# Minibinder mutations against an HS6-type ribosomal protein

The target was the HS6-type ribosomal protein (S12/L30/L7a) from Oscillospiraceae, or possibly one domain of it.

Target sequence: MSSNGKSGILSMSRKAGKIVMGMDMVKDACSLGNAKAVFTAADISEKSLKEVRYTCARYEVKLYALGMTMDEVALGLGKRVGVVAMTDAGFAKSCAKGLEEIVIDRNEFGI

Starting binder sequence: SGYPYAEYFSLEYFFDLVDIVLRRESARARRTRRRVGAAVEKDPDSMERFLQAMEDYLVAGESASIEELLDRLDRIADEVENA

Predicted starting complex, target first:
Amino acid sequence: MSSNGKSGILSMSRKAGKIVMGMDMVKDACSLGNAKAVFTAADISEKSLKEVRYTCARYEVKLYALGMTMDEVALGLGKRVGVVAMTDAGFAKSCAKGLEEIVIDRNEFGI
Amino acid sequence: SGYPYAEYFSLEYFFDLVDIVLRRESARARRTRRRVGAAVEKDPDSMERFLQAMEDYLVAGESASIEELLDRLDRIADEVENA
């Protein structure tokens, strides 16, 4: 009963080809303007979190905390990743519903 | 079996997906949406069949027909209503 209800929308977005998974693909989607929102696993490393926060700040993409571990994310996506980006506005809006937005101080990065 | 899938997909996110897919732009889409809701309420195990129909539609991408999806959703709803 611990699921926050995101596993299904993650799984469906993957099947629809509307999600990219992993830091490199997320950075690419952000830089190309394809990322509608970015989401992080709860147990992402501090280094990876800083990296994704920088990327989202640079390309002006909103970042959310999934409240799920990478193992829980893997149940929905079939792959253990710490960051994903939704590339469809509808899937992004649905996934972001009820999640905490990670506020980014652009001054932290000199932007 | 229905219980593993019910644990993965809350009703809230199921209906978000329905709304993403159908977009409620036509009277037919709105009617089918209501029928899907009633069907899942009557028989929660039917949710998997609706999910499969929507998944097939999404995977088909640009070649997909919304009218064929609506036909399929209505047929599933018919089966649940008549069970």
């Amino acid at each position: 009963m611990s699921s926050n209800g995101k596993s299904g929308i993650l799984s469906m977005s993957r099947k629809a080809g509307k999600i990219v998974m992993g830091m490199d693909m997320v950075k690419d989607a952000c830089s190309l303007g394809n990322a509608k929102a970015v989401f992080t696993a709860a147990d992402i490393s501090e280094k990876s979190l800083k990296e994704v926060r920088y990327t989202c700040a640079r390309y002006e993409v909103k970042l959310y905390a999934l409240g799920m571990t990478m193992d829980e994310v893997a149940l929905g996506l079939g792959k253990r990743v710490g960051v994903v980006a939704m590339t469809d506005a509808g899937f992004a809006k649905s996934c972001a519903k009820g999640l905490e937005e990670i506020v980014i101080d652009r001054n932290e990065f000199g932007i | 079996s229905g219980y593993p899938y019910a644990e993965y997909f809350s009703l809230e996110y199921f209906f978000d997906l329905v709304d993403i897919v159908l977009r409620r732009e036509s009277a037919r889409a709105r009617r089918t949406r209501r029928r899907v809701g009633a069907a899942v309420e009557k028989d929660p195990d039917s949710m998997e069949r609706f999910l499969q129909a929507m998944e097939d539609y999404l995977v088909a991408g640009e070649s997909a027909s919304i009218e064929e999806l609506l036909d399929r959703l209505d047929r599933i709803a018919d089966e649940v209503e008549n069970a």

All structures were computed, and every effect on binding was inferred from those models rather than measured.

## E to M at position 55

The mutant's complex was likely looser than that of the incumbent, the best design so far. In the binder's third helix, E55 had rested against target M12 and K15 and formed a salt bridge with the latter. M offered a longer, uncharged chain, but the mutant could not be placed reliably, leaving the cause open.

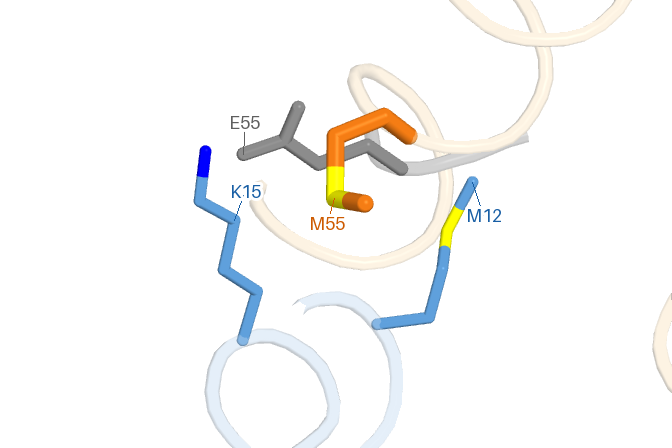
Binder E to M at position 55, with the old side chain gray, the new one orange and target M12 and K15 blue. In every panel, a dashed line is a polar contact in that particular model; only those that persist from model to model count as bonds in the text.

## Y to E at position 8, D to E at 16, E to Y at 55

As I read the prediction, this set was a large loss for binding. The binder's loop residue Y8 had made a backbone hydrogen bond with target G8, while D16, in the first helix, had hydrogen-bonded to target S94 and paired with K97. E preserved the charge at 16 but lengthened its reach, and Y put a ring at 55. No dependable complex emerged to separate these effects.

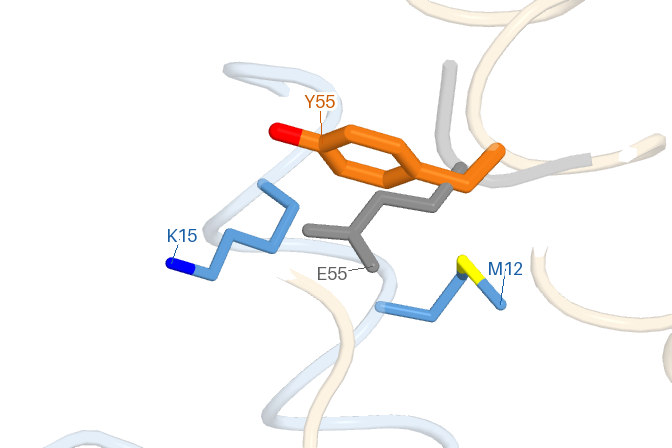
E to Y at position 55, beside target M12 and K15.

## F to V at position 9, Y to I at 13, E to P at 55

Against the target, these mutations made for a much worse predicted binder. Binder F9 had lain over target G8, and Y13 had touched target G5 and K6, hydrogen-bonding to K6. Both rings gave way to shorter, branched chains, while proline may have distorted the third helix. The mutant's position on the target was uncertain.

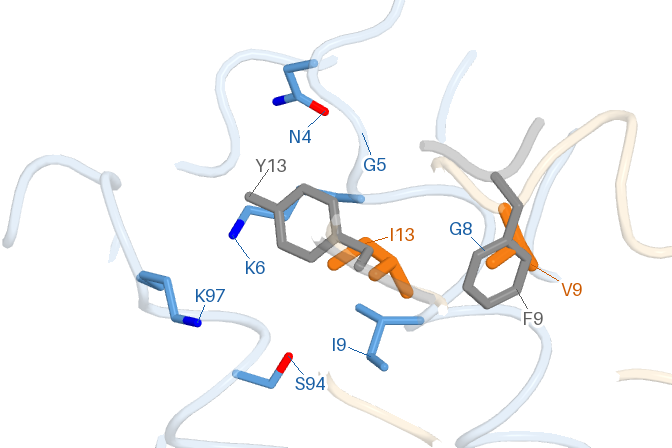
Y to I at position 13 and F to V at 9, overlaid on the earlier pose near target G5, K6 and G8.

## E to W at position 55

Against the incumbent, this mutant likely lost on binding by a wide margin, and it found no trustworthy placement. W fared worse than M had, suggesting that there was little room for bulk beside target M12 and K15.

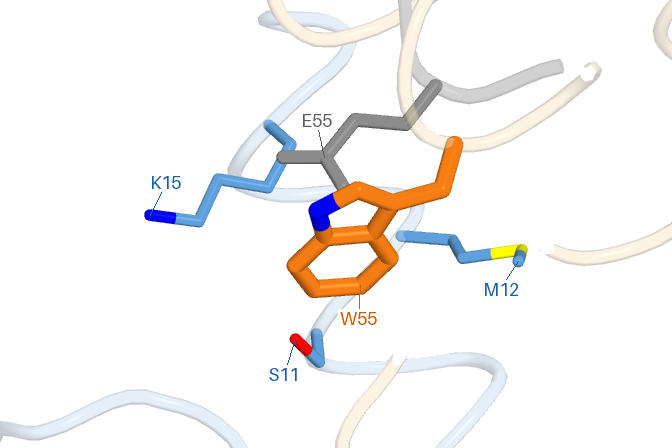
E to W at position 55, beside target S11, M12 and K15.

## E to K at position 7, S to Y at 10, E to R at 55

On a quick pass, this trio seemed to hurt predicted binding badly. In the binder's loop, E7 had lacked a lasting contact and S10 had only grazed target G5. R55 brought a long, positive chain toward target K15, which could have meant repulsion or crowding, though the model was too uncertain to tell.

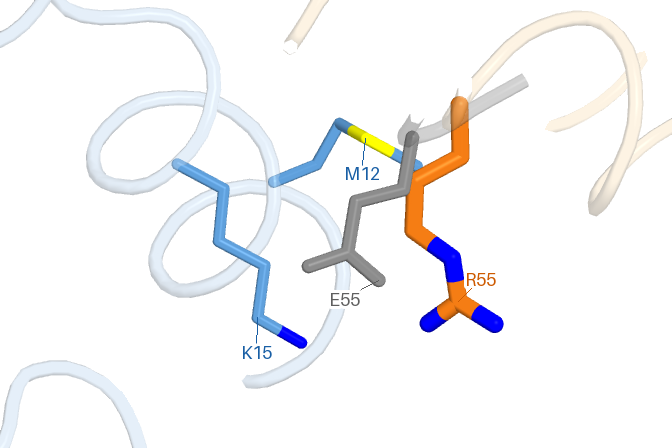
E to R at position 55, beside target M12 and K15.

## L to D at position 58

Carrying this mutation, the binder formed a far weaker predicted interaction than the incumbent and had no settled pose. From the third helix, L58 had covered target M12 and A16. Burying a carboxylate against those nonpolar side chains would cost water contacts with little in return, which probably explained the loss.

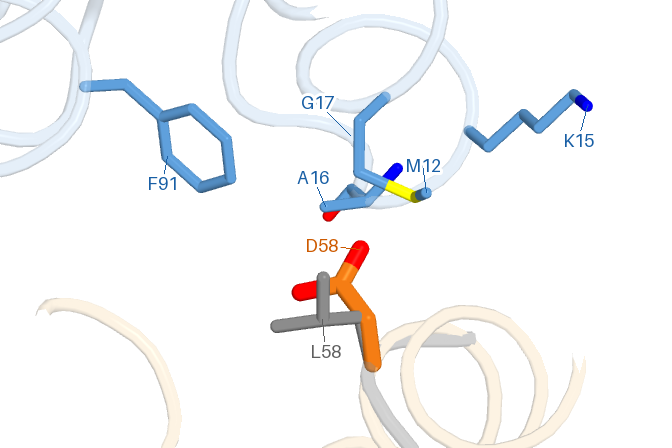
L to D at position 58, overlaid on the earlier pose near target M12 and A16.

## D to R at position 16, E to D at 55, L to F at 58

This mutant's complex was likely much looser than the incumbent's. R reversed the charge that had paired with target K97, D shortened the acid facing target K15, and F enlarged the side chain over target M12 and A16. The charge reversal was a plausible culprit, but no reliable structure supported singling it out.

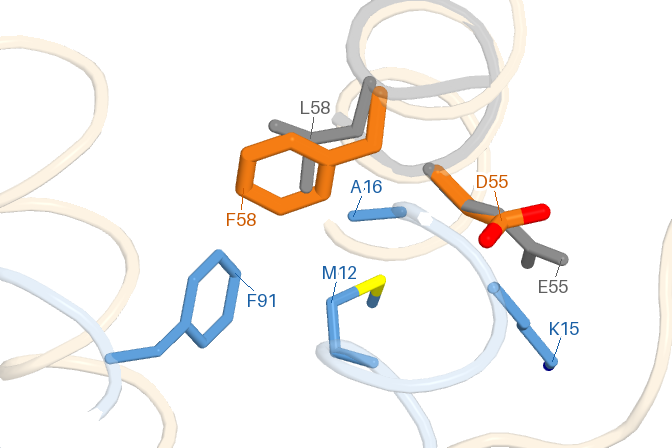
L to F at position 58 and E to D at 55, overlaid on the earlier pose near target M12, K15 and A16.

## D to N at position 16, E to Q at 55, V to T at 59

To my eye, the models made this a heavy loss for binding. The amides roughly kept the acids' shapes but gave up salt bridges to target K97 and K15. T added a hydroxyl where binder V59 had leaned on K15. Similar shapes were not enough to keep a credible pose.

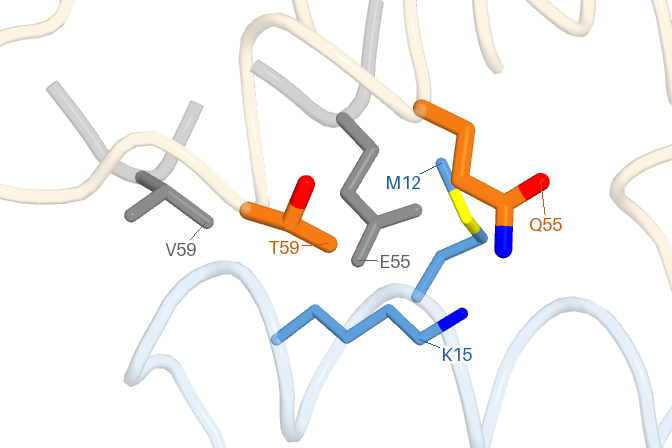
E to Q at position 55 and V to T at 59, beside target M12 and K15.

## Y to D at position 5, L to Y at 17, E to Q at 55

These mutations made for a far poorer predicted binder, with no well-defined complex. Binder Y5, in the loop, had held no consistent contact, whereas L17, in the first helix, had nestled against target M12 and F91. A larger, hydroxyl-bearing ring may have fitted that greasy site badly, although the other mutations could also have contributed.

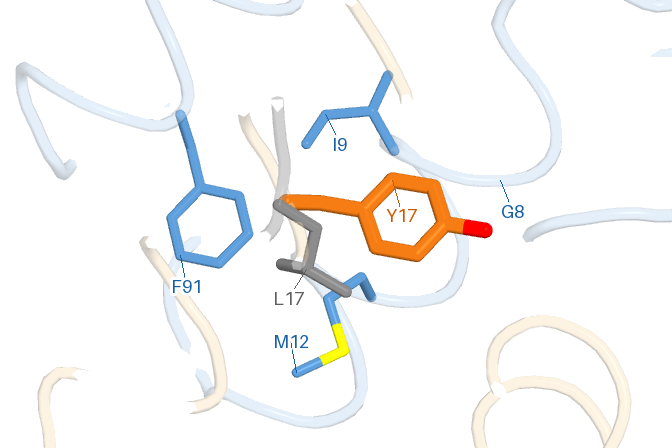
L to Y at position 17, near target I9, M12 and F91.

## Y to M at position 13

Against the incumbent, this mutant likely won on binding by a wide margin. Binder Y13 had touched target G5 and K6 and hydrogen-bonded to K6. M13 gave up that bond and the G5 contact, stayed against K6, and reached target G8 and I9. Binder F9 also gained a contact with target M12. A flexible, nonpolar chain apparently let this region seat more snugly, and the mutant became the incumbent.

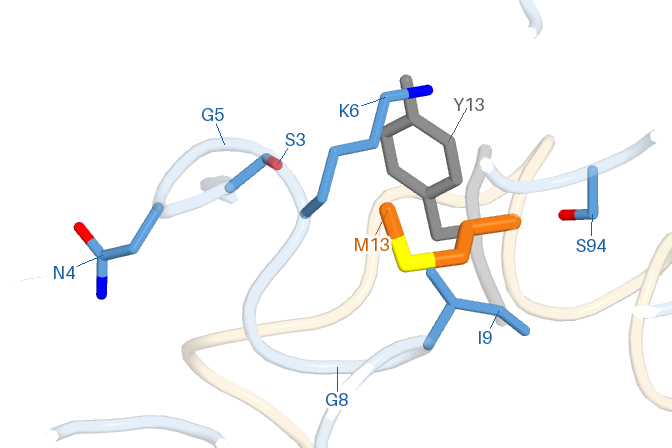
Y to M at position 13, near target G5, K6, G8 and I9.

## F to M at position 9, L to M at 51, L to H at 58

At first glance, this combination seemed very damaging to modelled binding. All three binder residues had bordered target M12: F9 and L58 had packed against it, while L51, in the third helix, had only brushed it. Losing the ring at 9 and adding polarity at 58 may have disturbed that nonpolar cluster, but the mutant could not be positioned with confidence.

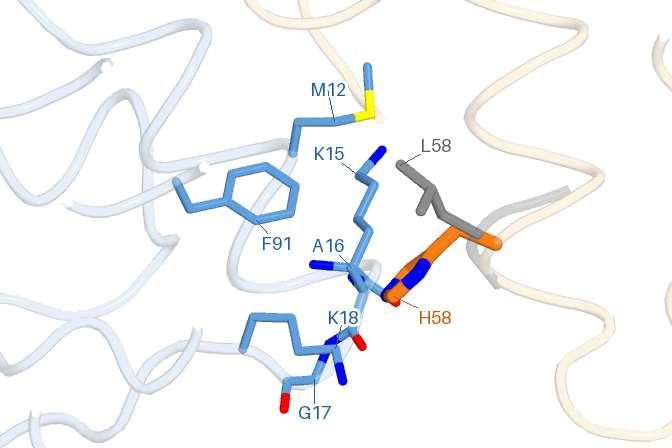
L to H at position 58, overlaid on the earlier pose near target M12, A16 and F91.

## F to H at position 9, E to L at 12, L to K at 17

With these mutations, the binder's predicted interaction was much weaker than the incumbent's, and its placement was unresolved. Binder E12, in the first helix, had formed a salt bridge with target K97 that L could not make. H9 and K17 brought polarity and charge to positions that had covered target M12. Any of the three could have been costly.

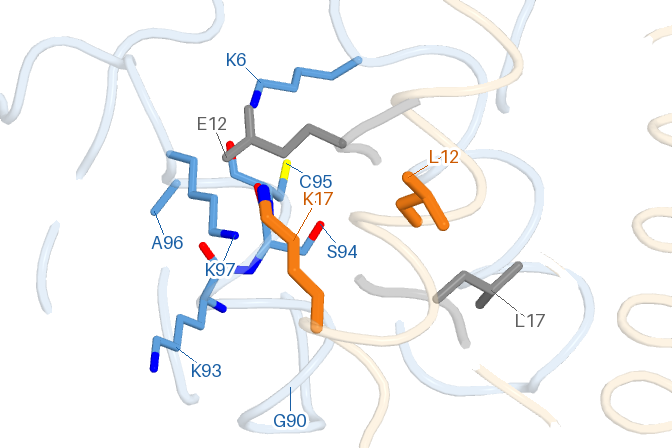
L to K at position 17 and E to L at 12, overlaid on the earlier pose near target S94 and K97.

## I to V at position 20

The mutant's complex was likely far looser than the incumbent's. V20, in the binder's first helix, still touched target G90 and F91, as I20 had. Elsewhere, binder F9 lost its contact with target M12, and binder D16 lost its hydrogen bond to target S94. Removing a single carbon apparently shifted how the binder sat, with effects well beyond the mutated site.

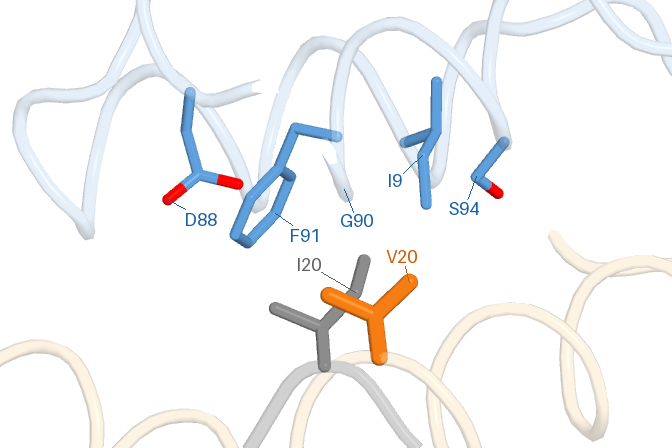
I to V at position 20, near target G90, F91 and S94.

## E to I at position 7, D to A at 16, I to E at 20

I took this set as a major predicted loss for binding. Binder E7 had only skimmed target N4, but A16 could supply neither the hydrogen bond to target S94 nor the salt bridge to K97. E20 put a charge where I had covered target G90 and F91. Either helix mutation might have accounted for the lack of a convincing pose.

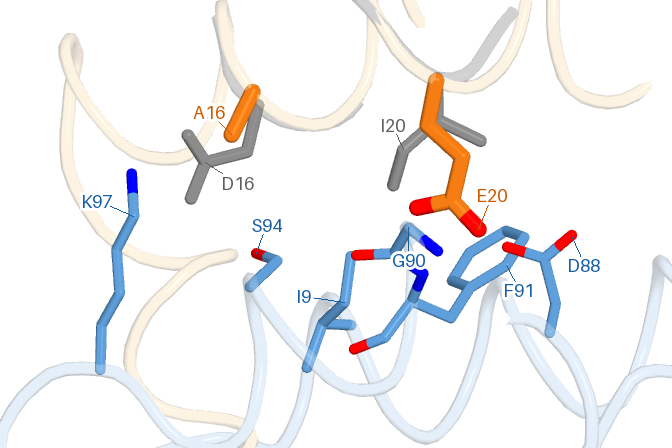
I to E at position 20 and D to A at 16, overlaid on the earlier pose near target G90, F91, S94 and K97.

## E to D at position 67

This mutation made for an essentially unchanged binder in the predictions. Position 67 lay in the binder's fourth helix, and neither acid kept up any contact with the target. The incumbent stayed.

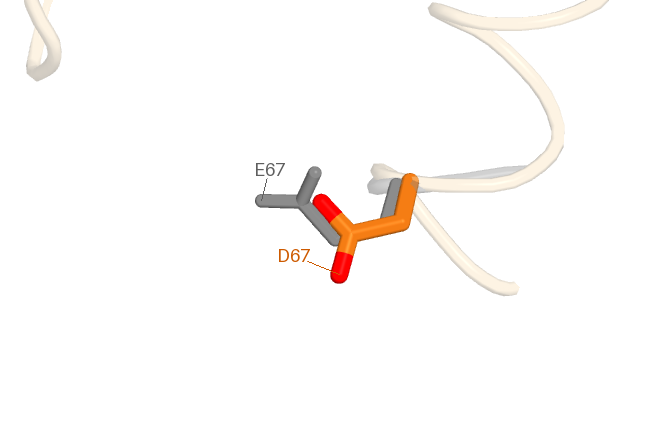
E to D at position 67, with no target residue close enough to be drawn.

## L to F at position 58

Against the incumbent, this mutant likely lost on binding. Binder F58 kept the leucine's contacts with target M12 and A16 and added K15 and F91. Touching more residues did not bring a better result, perhaps because the rigid ring fitted less comfortably than leucine.

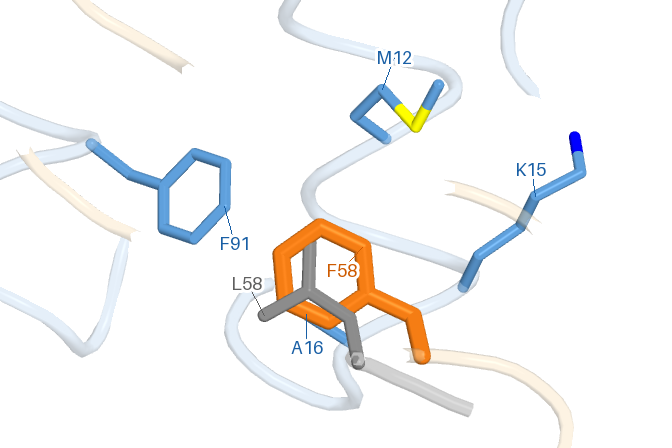
L to F at position 58, near target M12, K15, A16 and F91.

## Y to F at position 5, M to Y at 13, L to Q at 17

A quick look suggested that these mutations hurt predicted binding severely, leaving no reliable pose. In the incumbent, binder Y5 now lay against target M12 and hydrogen-bonded to S11 and K15, and F lacked its hydroxyl. Y13 undid the earlier favorable mutation, while Q17 put an amide against target M12 and F91. Their separate costs could not be resolved.

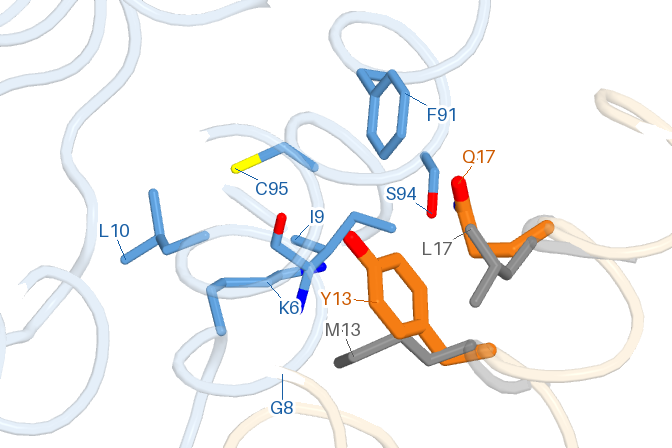
M to Y at position 13 and L to Q at 17, overlaid on the earlier pose near target K6, I9 and F91.

## R to A at position 34, E to G at 55, E to R at 79

Carrying these mutations, the binder formed a stronger predicted interaction than the incumbent, and replaced it. Positions 34 and 79, in the second and fourth helices, made no sustained target contact before or after. G55 lost the salt bridge and only grazed target M12 and K15, but binder L51 now packed against M12 and L58 gained K15. Removing the side chain may have let the third helix settle closer, consistent with the poor showing of M and W there. Glycine was never tested alone, so the credit remained uncertain, but the salt bridge was evidently dispensable in this design.

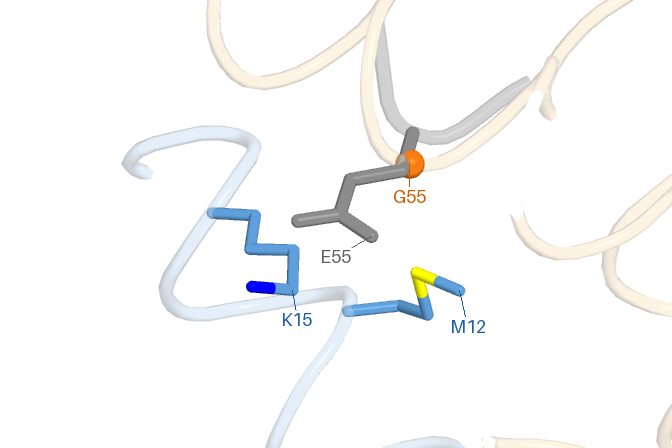
E to G at position 55, beside target M12 and K15.

## E to T at position 7, M to Q at 13, L to W at 17

This mutant's complex was likely much looser than the incumbent's and could not be modelled with confidence. Binder E7 had hydrogen-bonded to target N4 through the backbone, which T could in principle still do. More plausibly, polar Q13 suited target G8 and I9 poorly, or bulky W17 crowded target M12 and F91.

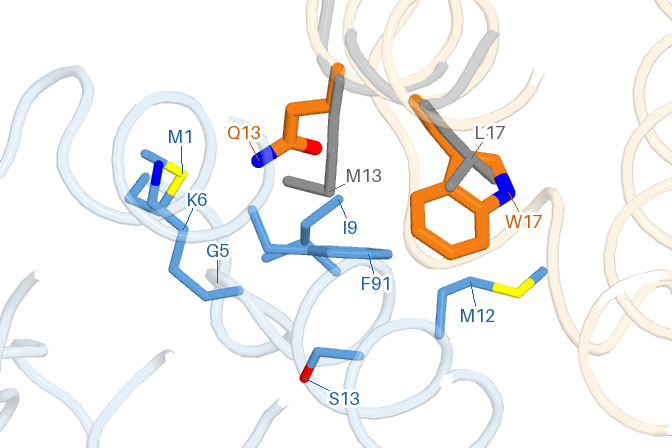
M to Q at position 13 and L to W at 17, overlaid on the earlier pose near target K6, I9, M12 and F91.

## The final design and what the predictions favored

The best design carried Y to M at position 13, R to A at 34, E to G at 55 and E to R at 79. Its interface was confidently modelled, and its predicted binding was far better than the starting binder's.

Final binder sequence: SGYPYAEYFSLEMFFDLVDIVLRRESARARRTRARVGAAVEKDPDSMERFLQAMGDYLVAGESASIEELLDRLDRIADRVENA

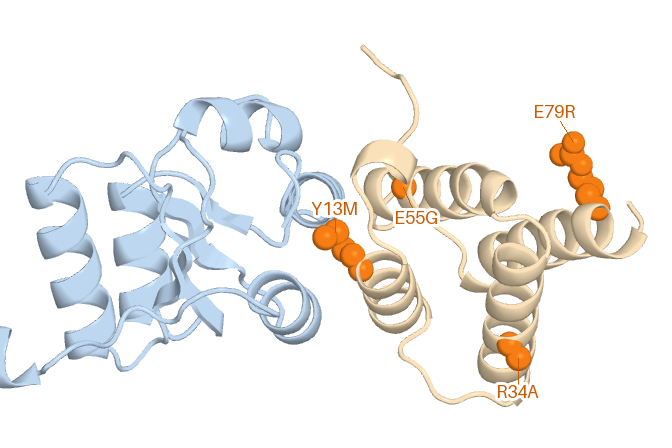
The final complex, with the target pale blue, the binder pale orange and side chains that differ from the start as orange spheres.

The predictions favored closely fitted nonpolar side chains over the target's helical surface. Binder Y5, F9, L17, L51 and L58 gathered around target M12, with L17 and I20 covering target F91 and V59 resting on K15. Single mutations gave the firmest guidance: flexible M over Y at 13, I over the smaller V at 20, and L over both charged D and aromatic F at 58.

Polar contacts completed the interface. Binder E12 and D16 paired with target K97, D16 hydrogen-bonded to target S94, and binder Y5 to target K15. Binder E7 and Y8 made backbone hydrogen bonds with target N4 and G8. These looked worth keeping, although none of those positions was mutated alone.

At binder position 55, the best design had no side chain, and the models disfavored bulky replacements. They also argued against charge on the nonpolar patch and, more tentatively, against polar or oversized residues at 17. A close fit appeared to matter more than an extra contact or hydrogen bond.